User: The target is an Rrf2 family transcriptional regulator from a Chitinophagaceae bacterium.

Target sequence: MFSKSCEYSIRAILYIYKNTLDGNKISIEKISEAIGTPRHFTGKLLQVLAKQKIISSIKGPHGGFYIEPDAPGIQLSRVVEAIDSTEIFKACALGLNACSEEHPCPLHHQYKGIREQIKAMMENQTVQQLGKELGKEKVFVKNENNLG

Starting minibinder sequence: SSPEAERVMRRLAEIGAQYGGPIAEFTEEVYEKAMNGELSREEIISIMQDFREFMKDSPEVQRLARRMQRLLLEHMQ

In silico complex, binder last:
């Protein structure tokens, strides 16, 4: 469903949120290590997110990336649309370009309903809400084994 | 530079496009800058190492990135 860029971007944003709650700024090197993307790719992800005003950055020796603790809620749908465009919520289940309300494929109506539920879920969640769920029992964002 | 180097960089950009979003944008920018002579040899080598690390489970990316690094070292003479 989501692109790899979107997956990594959401993980980066959640990491930044969790680690800047007390006013810290987080370096590109720490973000790169935490989400498992090398520096050039990480830098591009962060550049796009900052340009879209989803995250903030400050240059200099006390600089880095951050999300203000009292920032307005950042809807997850806003992140997805900034990274993957609106096409993800419009795509045909069978990849048929002519698929439409007027000329539906066999899955059109069922898939449209599923897409709308996914979109609503993403609109009803914020980065801040998901970030607060991290660290609660059995909630994961990393691919590493969490058995303990 | 060489037609082989251009083909390698084009293919890496095509692979990067599968990632969408900023990753796809980055790999296209690398291709364009490389073709315009806007990246140093050292920058391209560093970027190829990042391709190898980011896509370490892709044998195709490993071959392409190693080939590009080798081409750049061979033309240093």
């Amino acid at each position: 469903m989501f692109s790899k860029s979107c997956e990594y971007s959401i993980r980066a944003i959640l990491y930044i949120y969790k680690n800047t709650l007390d006013g810290n700024k987080i370096s590109i090197e720490k973000i790169s290590e935490a989400i498992g993307t090398p520096r050039h790719f990480t830098g591009k992800l962060l550049q796009v997110l900052a340009k879209q005003k989803i995250i903030s950055s400050i240059k200099g020796p006390h600089g880095g990336f951050y999300i203000e603790p009292d920032a307005p809620g950042i809807q997850l749908s806003r992140v997805v649309e900034a990274i993957d465009s609106t096409e993800i919520f419009k795509a045909c289940a069978l990849g048929l370009n002519a698929c439409s309300e007027e000329h539906p494929c066999p899955l059109h109506h069922q898939y449209k309903g599923i897409r709308e539920q996914i979109k609503a879920m993403m609109e009803n969640q914020t980065v801040q809400q998901l970030g607060k769920e991290l660290g609660k029992e059995k909630v994961f964002v990393k691919n590493e084994n969490n058995l303990g | 530079s060489s037609p082989e180097a251009e083909r390698v960089m084009r293919r890496l950009a095509e692979i990067g496009a599968q990632y969408g979003g900023p990753i796809a944008e980055f790999t296209e920018e690398v291709y364009e800058k490389a073709m315009n002579g806007e990246l140093s040899r050292e920058e391209i080598i560093s970027i190829m190492q990042d391709f190898r690390e980011f896509m370490k489970d892709s044998p195709e990316v490993q071959r392409l990135a190693r080939r590009m690094q080798r081409l750049l070292l061979e033309h240093m003479q």

Expert: All structures and binding outcomes here are computed, not measured, and may be mistaken.

User: The first candidate is D50->N. The binder's D50, in helix 3, lies against target P38, H40 and F41 and hydrogen bonds to H40, including its backbone. What happens?

Expert: Predicted binding is greatly reduced, and the starting design remains the running best. The candidate has no reliable bound arrangement to inspect. Asparagine is close to aspartate in size but neutral, which suggests that the charge matters.

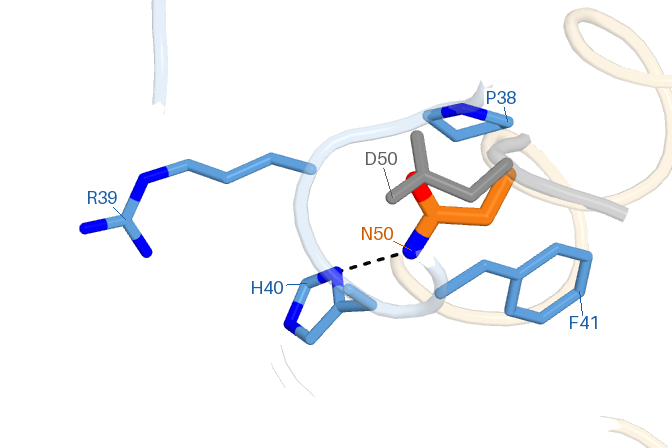
D50->N beside target P38, R39, H40 and F41, with the old side chain in gray, the new one in orange and target residues in blue. These views use one predicted model apiece and draw its polar contacts as dashes; some don't hold up in repeat predictions, and the text doesn't count them.

User: What about F51->H? This helix 3 phenylalanine rests on target F41.

Expert: Predicted binding is improved, so this becomes the running best. H51 still meets F41. Binder D50 gains a hydrogen bond to the backbone of target R39 and binder F54 reaches target K4, while binder G20 and I23 lose their backbone hydrogen bonds to target S5. The smaller, more polar ring may let the binder settle differently.

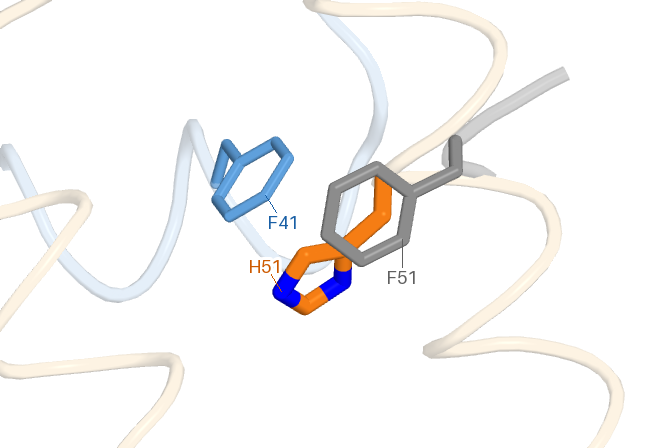
F51->H next to target F41.

User: With H51 in place, how does L72->M fare? Binder L72, in helix 4, has no lasting contact with the target.

Expert: The swap sharply reduces predicted binding and is dropped. No dependable pose emerges, so contacts cannot explain it. Perhaps leucine supports the binder's own fold better than flexible methionine does.

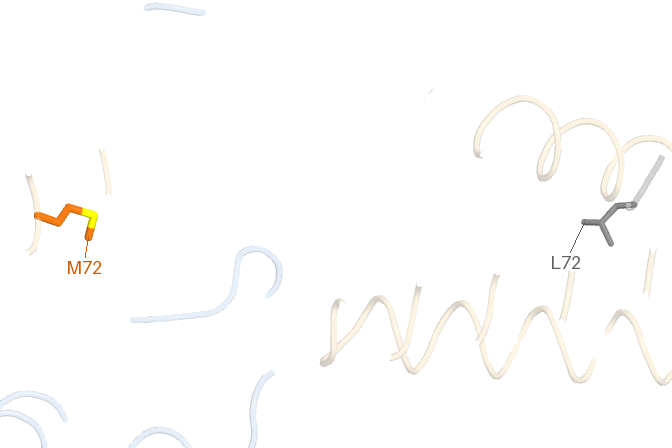
L72->M overlaid on the earlier design's pose, with no target residue near enough to draw.

User: And S46->E, at a helix 3 serine that hydrogen bonds to target H40?

Expert: Predicted binding is essentially unchanged, and the running best keeps serine. E46 only grazes H40, while binder D50 picks up contact with target F41. The serine's hydrogen bond appears dispensable.

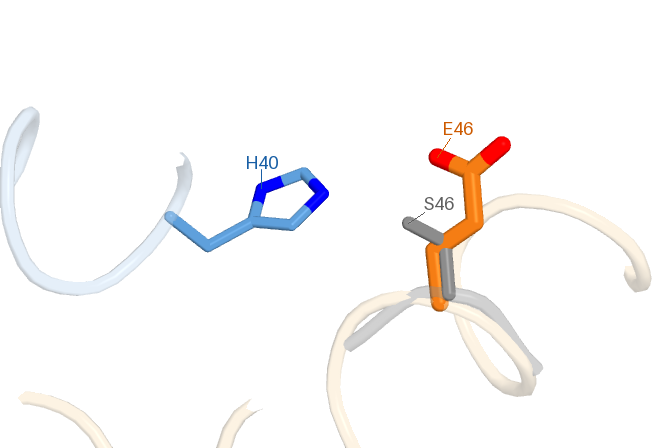
S46->E near target H40.

User: Binder Y19, in helix 1, leans on target K4 and hydrogen bonds to target S5 through its backbone. What does Y19->H do?

Expert: It reduces predicted binding, so tyrosine stays. H19 keeps the same partners and backbone bonds, leaving no obvious cause. The larger tyrosine ring may cover the lysine's hydrocarbon stretch better.

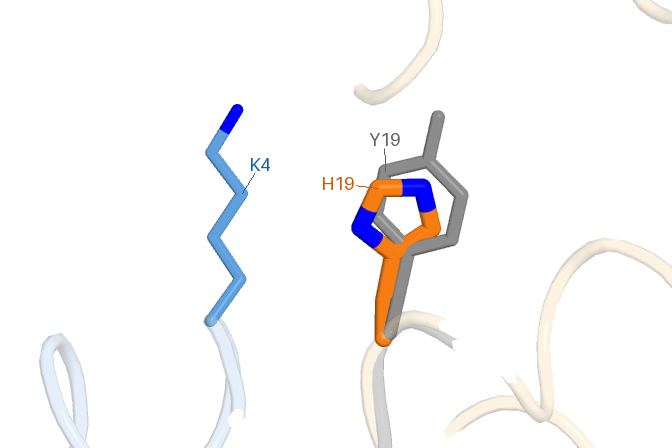
Y19->H alongside target K4.

User: How about H75->A? Binder H75 sits in helix 4 without a consistent target partner.

Expert: There is no real change in predicted binding, and the swap is not kept. A75 has no steady partner either, although binder D50 gains contact with target F41. This histidine probably contributes little.

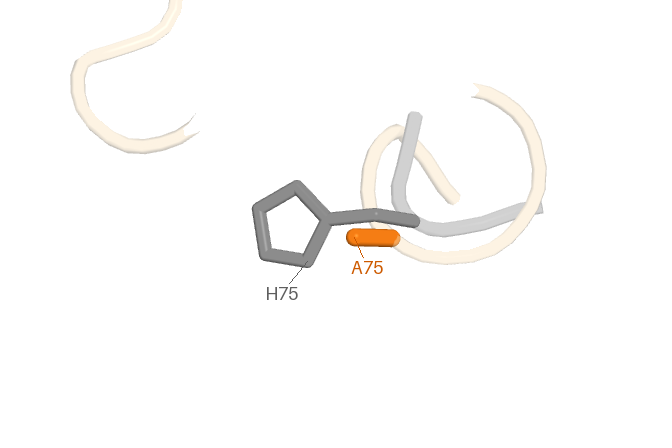
H75->A, with no target residue within drawing range.

User: Binder F26, in helix 2, nestles against target H40, F41 and K44. What comes of F26->Q?

Expert: Predicted binding is reduced, and F26 is retained. Glutamine touches the same residues and adds a hydrogen bond to the H40 backbone, but binder D50 loses its bond to the backbone of target R39. The new polar contact likely cannot replace a flat, nonpolar ring fitted among these side chains.

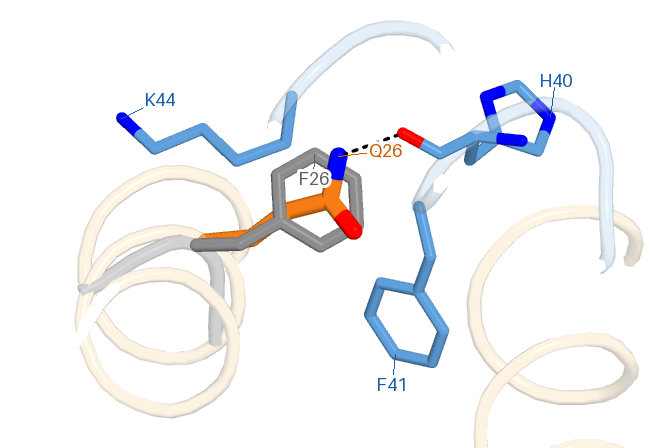
F26->Q among target H40, F41 and K44.

User: What about A5->L? The binder's A5, in helix 1, makes no sustained contact with the target.

Expert: A large reduction in predicted binding rules it out. The complex cannot be placed with confidence, so the cause is uncertain. Leucine might crowd the binder's own helices where alanine fits.

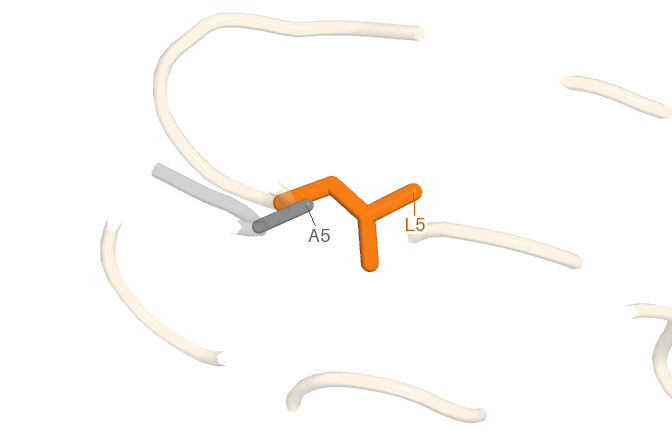
A5->L superimposed on the earlier design's pose, with no target residue close enough to show.

User: Binder G20, in the loop between helices 1 and 2, just brushes target S3, S5 and D84. How does G20->Y do?

Expert: Predicted binding is much reduced, so glycine remains. Y20 reaches target S5 and L45, but binder Y19 loses target K4, and binder P22 loses target L45 and I83. The bulky ring seems to displace its neighbors from their contacts.

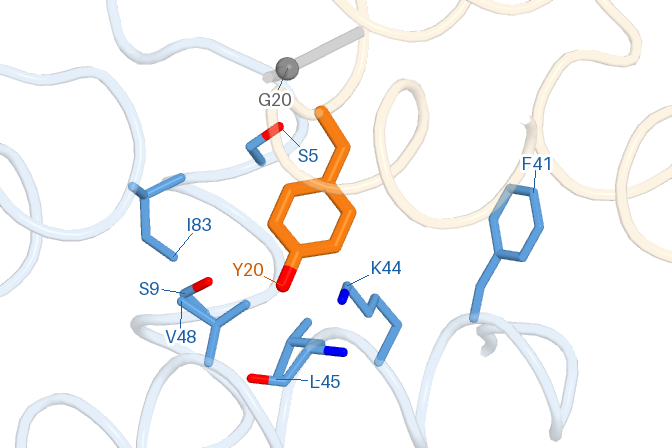
G20->Y with target S5, S9, F41, K44, L45, V48 and I83.

User: And D50->H? In the running best, D50 touches target P38 and H40 and hydrogen bonds to the backbone of R39 and H40.

Expert: This candidate is set aside, with predicted binding heavily reduced. H50 contacts P38 and F41 but makes neither backbone bond. Binder S46, H51 and P22 also lose their links to target H40, F41 and K44, respectively, though P22 gains target S5. As with asparagine, the missing negative charge is a plausible cause.

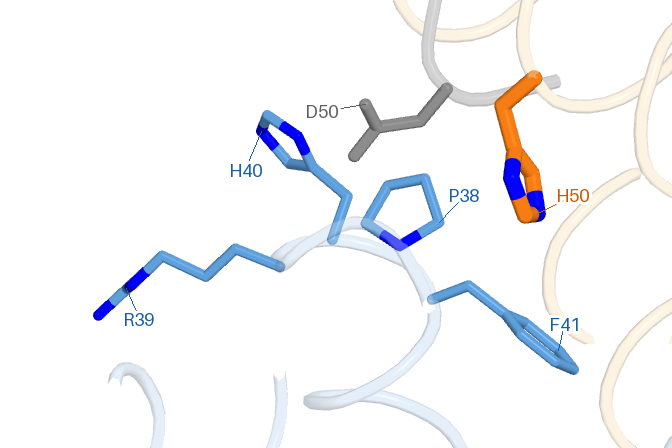
D50->H facing target P38, R39, H40 and F41.

User: What if that same aspartate, bonded to the backbone of target R39 and H40, is swapped as D50->E?

Expert: Predicted binding holds about level, and D50 stays. E50 lies against target P38, H40 and F41, hydrogen bonding to H40 and to the backbone of H40 and F41, while binder S46 loses its bond to H40. Backbone NH groups at the start of a helix, as here in the target, suit a carboxylate, and apparently either acid can supply one.

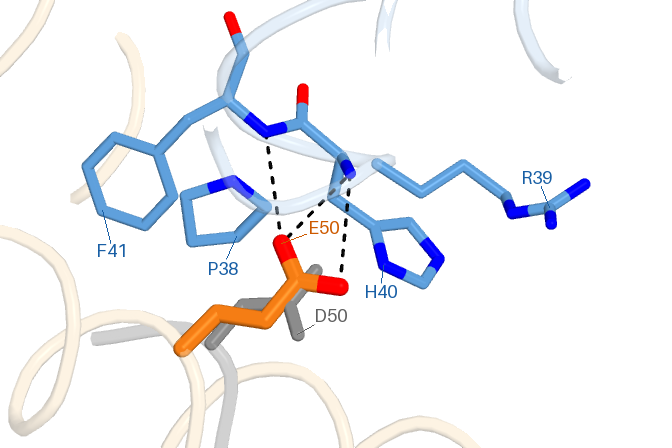
D50->E by target P38, R39, H40 and F41.

User: Binder F54, in helix 3, contacts target K4, Y8, P38 and F41, with a backbone hydrogen bond to K4. What is the effect of F54->M?

Expert: The swap leaves predicted binding about unchanged and is not carried forward. M54 keeps Y8, P38 and F41 but lets go of K4, and binder D50 gains F41. A sizable hydrophobic side chain seems sufficient here, even without a ring.

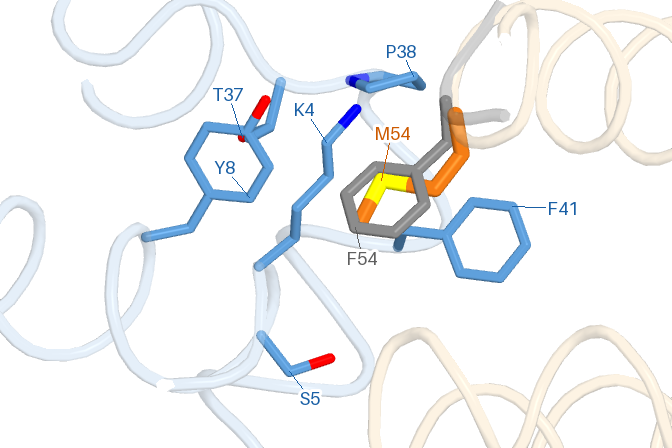
F54->M amid target K4, S5, Y8, T37, P38 and F41.

User: How does F26->W fare, where the phenylalanine meets target H40, F41 and K44?

Expert: Predicted binding is strongly reduced, and the running best stands. W26 has the same partners, so the contacts alone do not account for it. Taken with the glutamine result, it suggests a site that prefers both the size and the nonpolar face of phenylalanine.

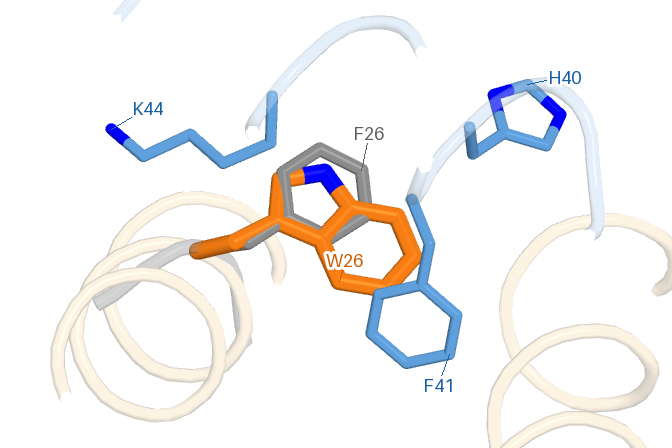
F26->W against target H40, F41 and K44.

User: What about D50->W, replacing the aspartate that sits by target P38 and bonds to the R39 and H40 backbone?

Expert: Predicted binding is again greatly reduced, and the swap is discarded. W50 instead hydrogen bonds to the backbone of target G36 and lies on T37, P38 and F41. Binder P22 trades target K44 and V48 for S5, binder F26 reaches P38, and binder S46 loses its bond to H40. The binder appears to shift, probably because tryptophan adds bulk and removes the carboxylate.

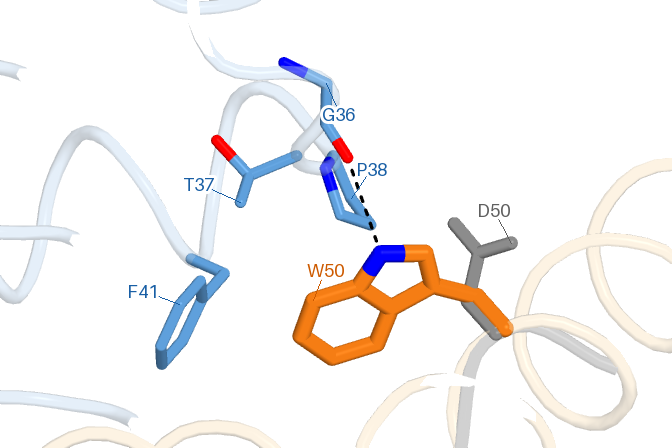
D50->W with target G36, T37, P38 and F41, the old binder overlaid on the new pose.

User: And G20->K, at the loop glycine that skims target S3, S5 and D84?

Expert: The reduction in predicted binding is large, so G20 stays. K20 touches S3 and bonds to S5 through its backbone, but forms no salt bridge with D84. Binder I23 gains S5 and binder D50 gains target F41, while binder F54 loses target K4. Since tyrosine also fares poorly, this turn may need glycine's small size or backbone freedom.

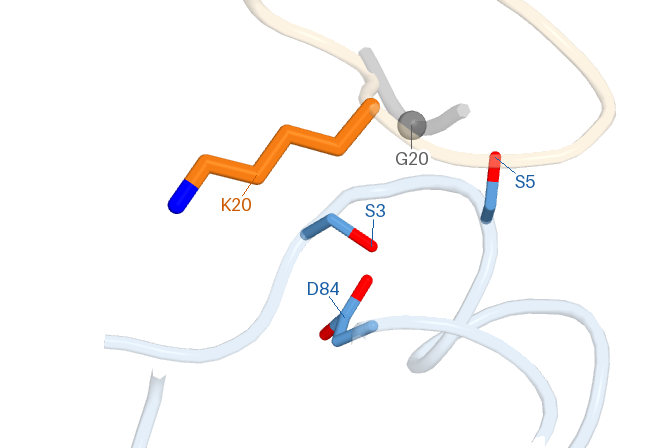
G20->K near target S3, S5 and D84.

User: Binder G21, at the start of helix 2, makes only glancing contact with target I83. What does G21->P do?

Expert: It improves predicted binding and joins H51 in the running best. P21 rests against target D84, and binder D50 gains contact with target F41. Proline often suits a helix's first turn, so it may steady this segment while adding contact surface.

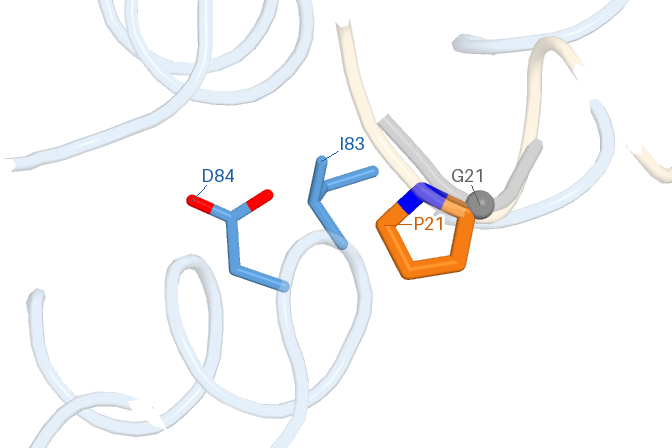
G21->P beside target I83 and D84.

User: Which design is best overall?

Expert: The one carrying G21->P/F51->H. Its predicted binding is greatly improved over the start, and its interface is modelled with confidence.

Final sequence: SSPEAERVMRRLAEIGAQYGPPIAEFTEEVYEKAMNGELSREEIISIMQDHREFMKDSPEVQRLARRMQRLLLEHMQ

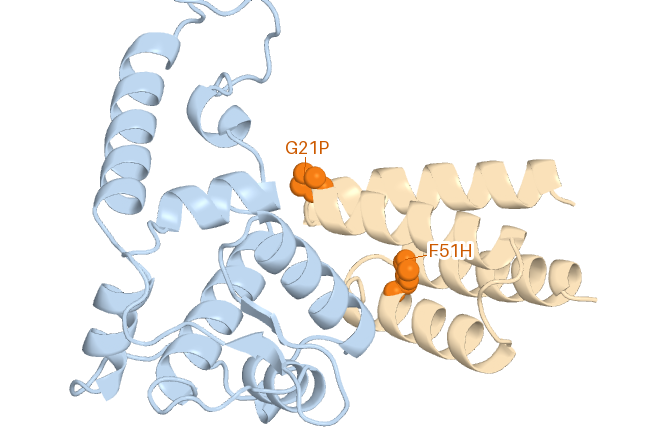
The whole final complex, with the target in pale blue, the binder in pale orange and the side chains that differ from the start as orange spheres.

User: What does this target want from a binder?

Expert: The predictions favor an acid at binder position 50, aspartate or glutamate, hydrogen bonding to the target backbone around H40. They also favor nonpolar cover for target F41, with phenylalanine at binder 26 and phenylalanine or methionine at 54. At 51, histidine is preferred to phenylalanine.

Around the binder's first loop, they favor tyrosine at 19 against target K4, glycine at 20 and proline at 21 by target D84. Binder P22 meets target K44, L45, V48 and I83, binder I23 meets F41, and binder E25 and E29 form salt bridges with K44, though none of these positions is tested by a swap. Binder 46 and 75 each tolerate the swap tried.

The predictions argue against losing the charge at 50, putting a large side chain at 20, or making 26 polar or bulkier. They also favor keeping binder A5 and L72, which may support the fold despite having no steady contact with the target.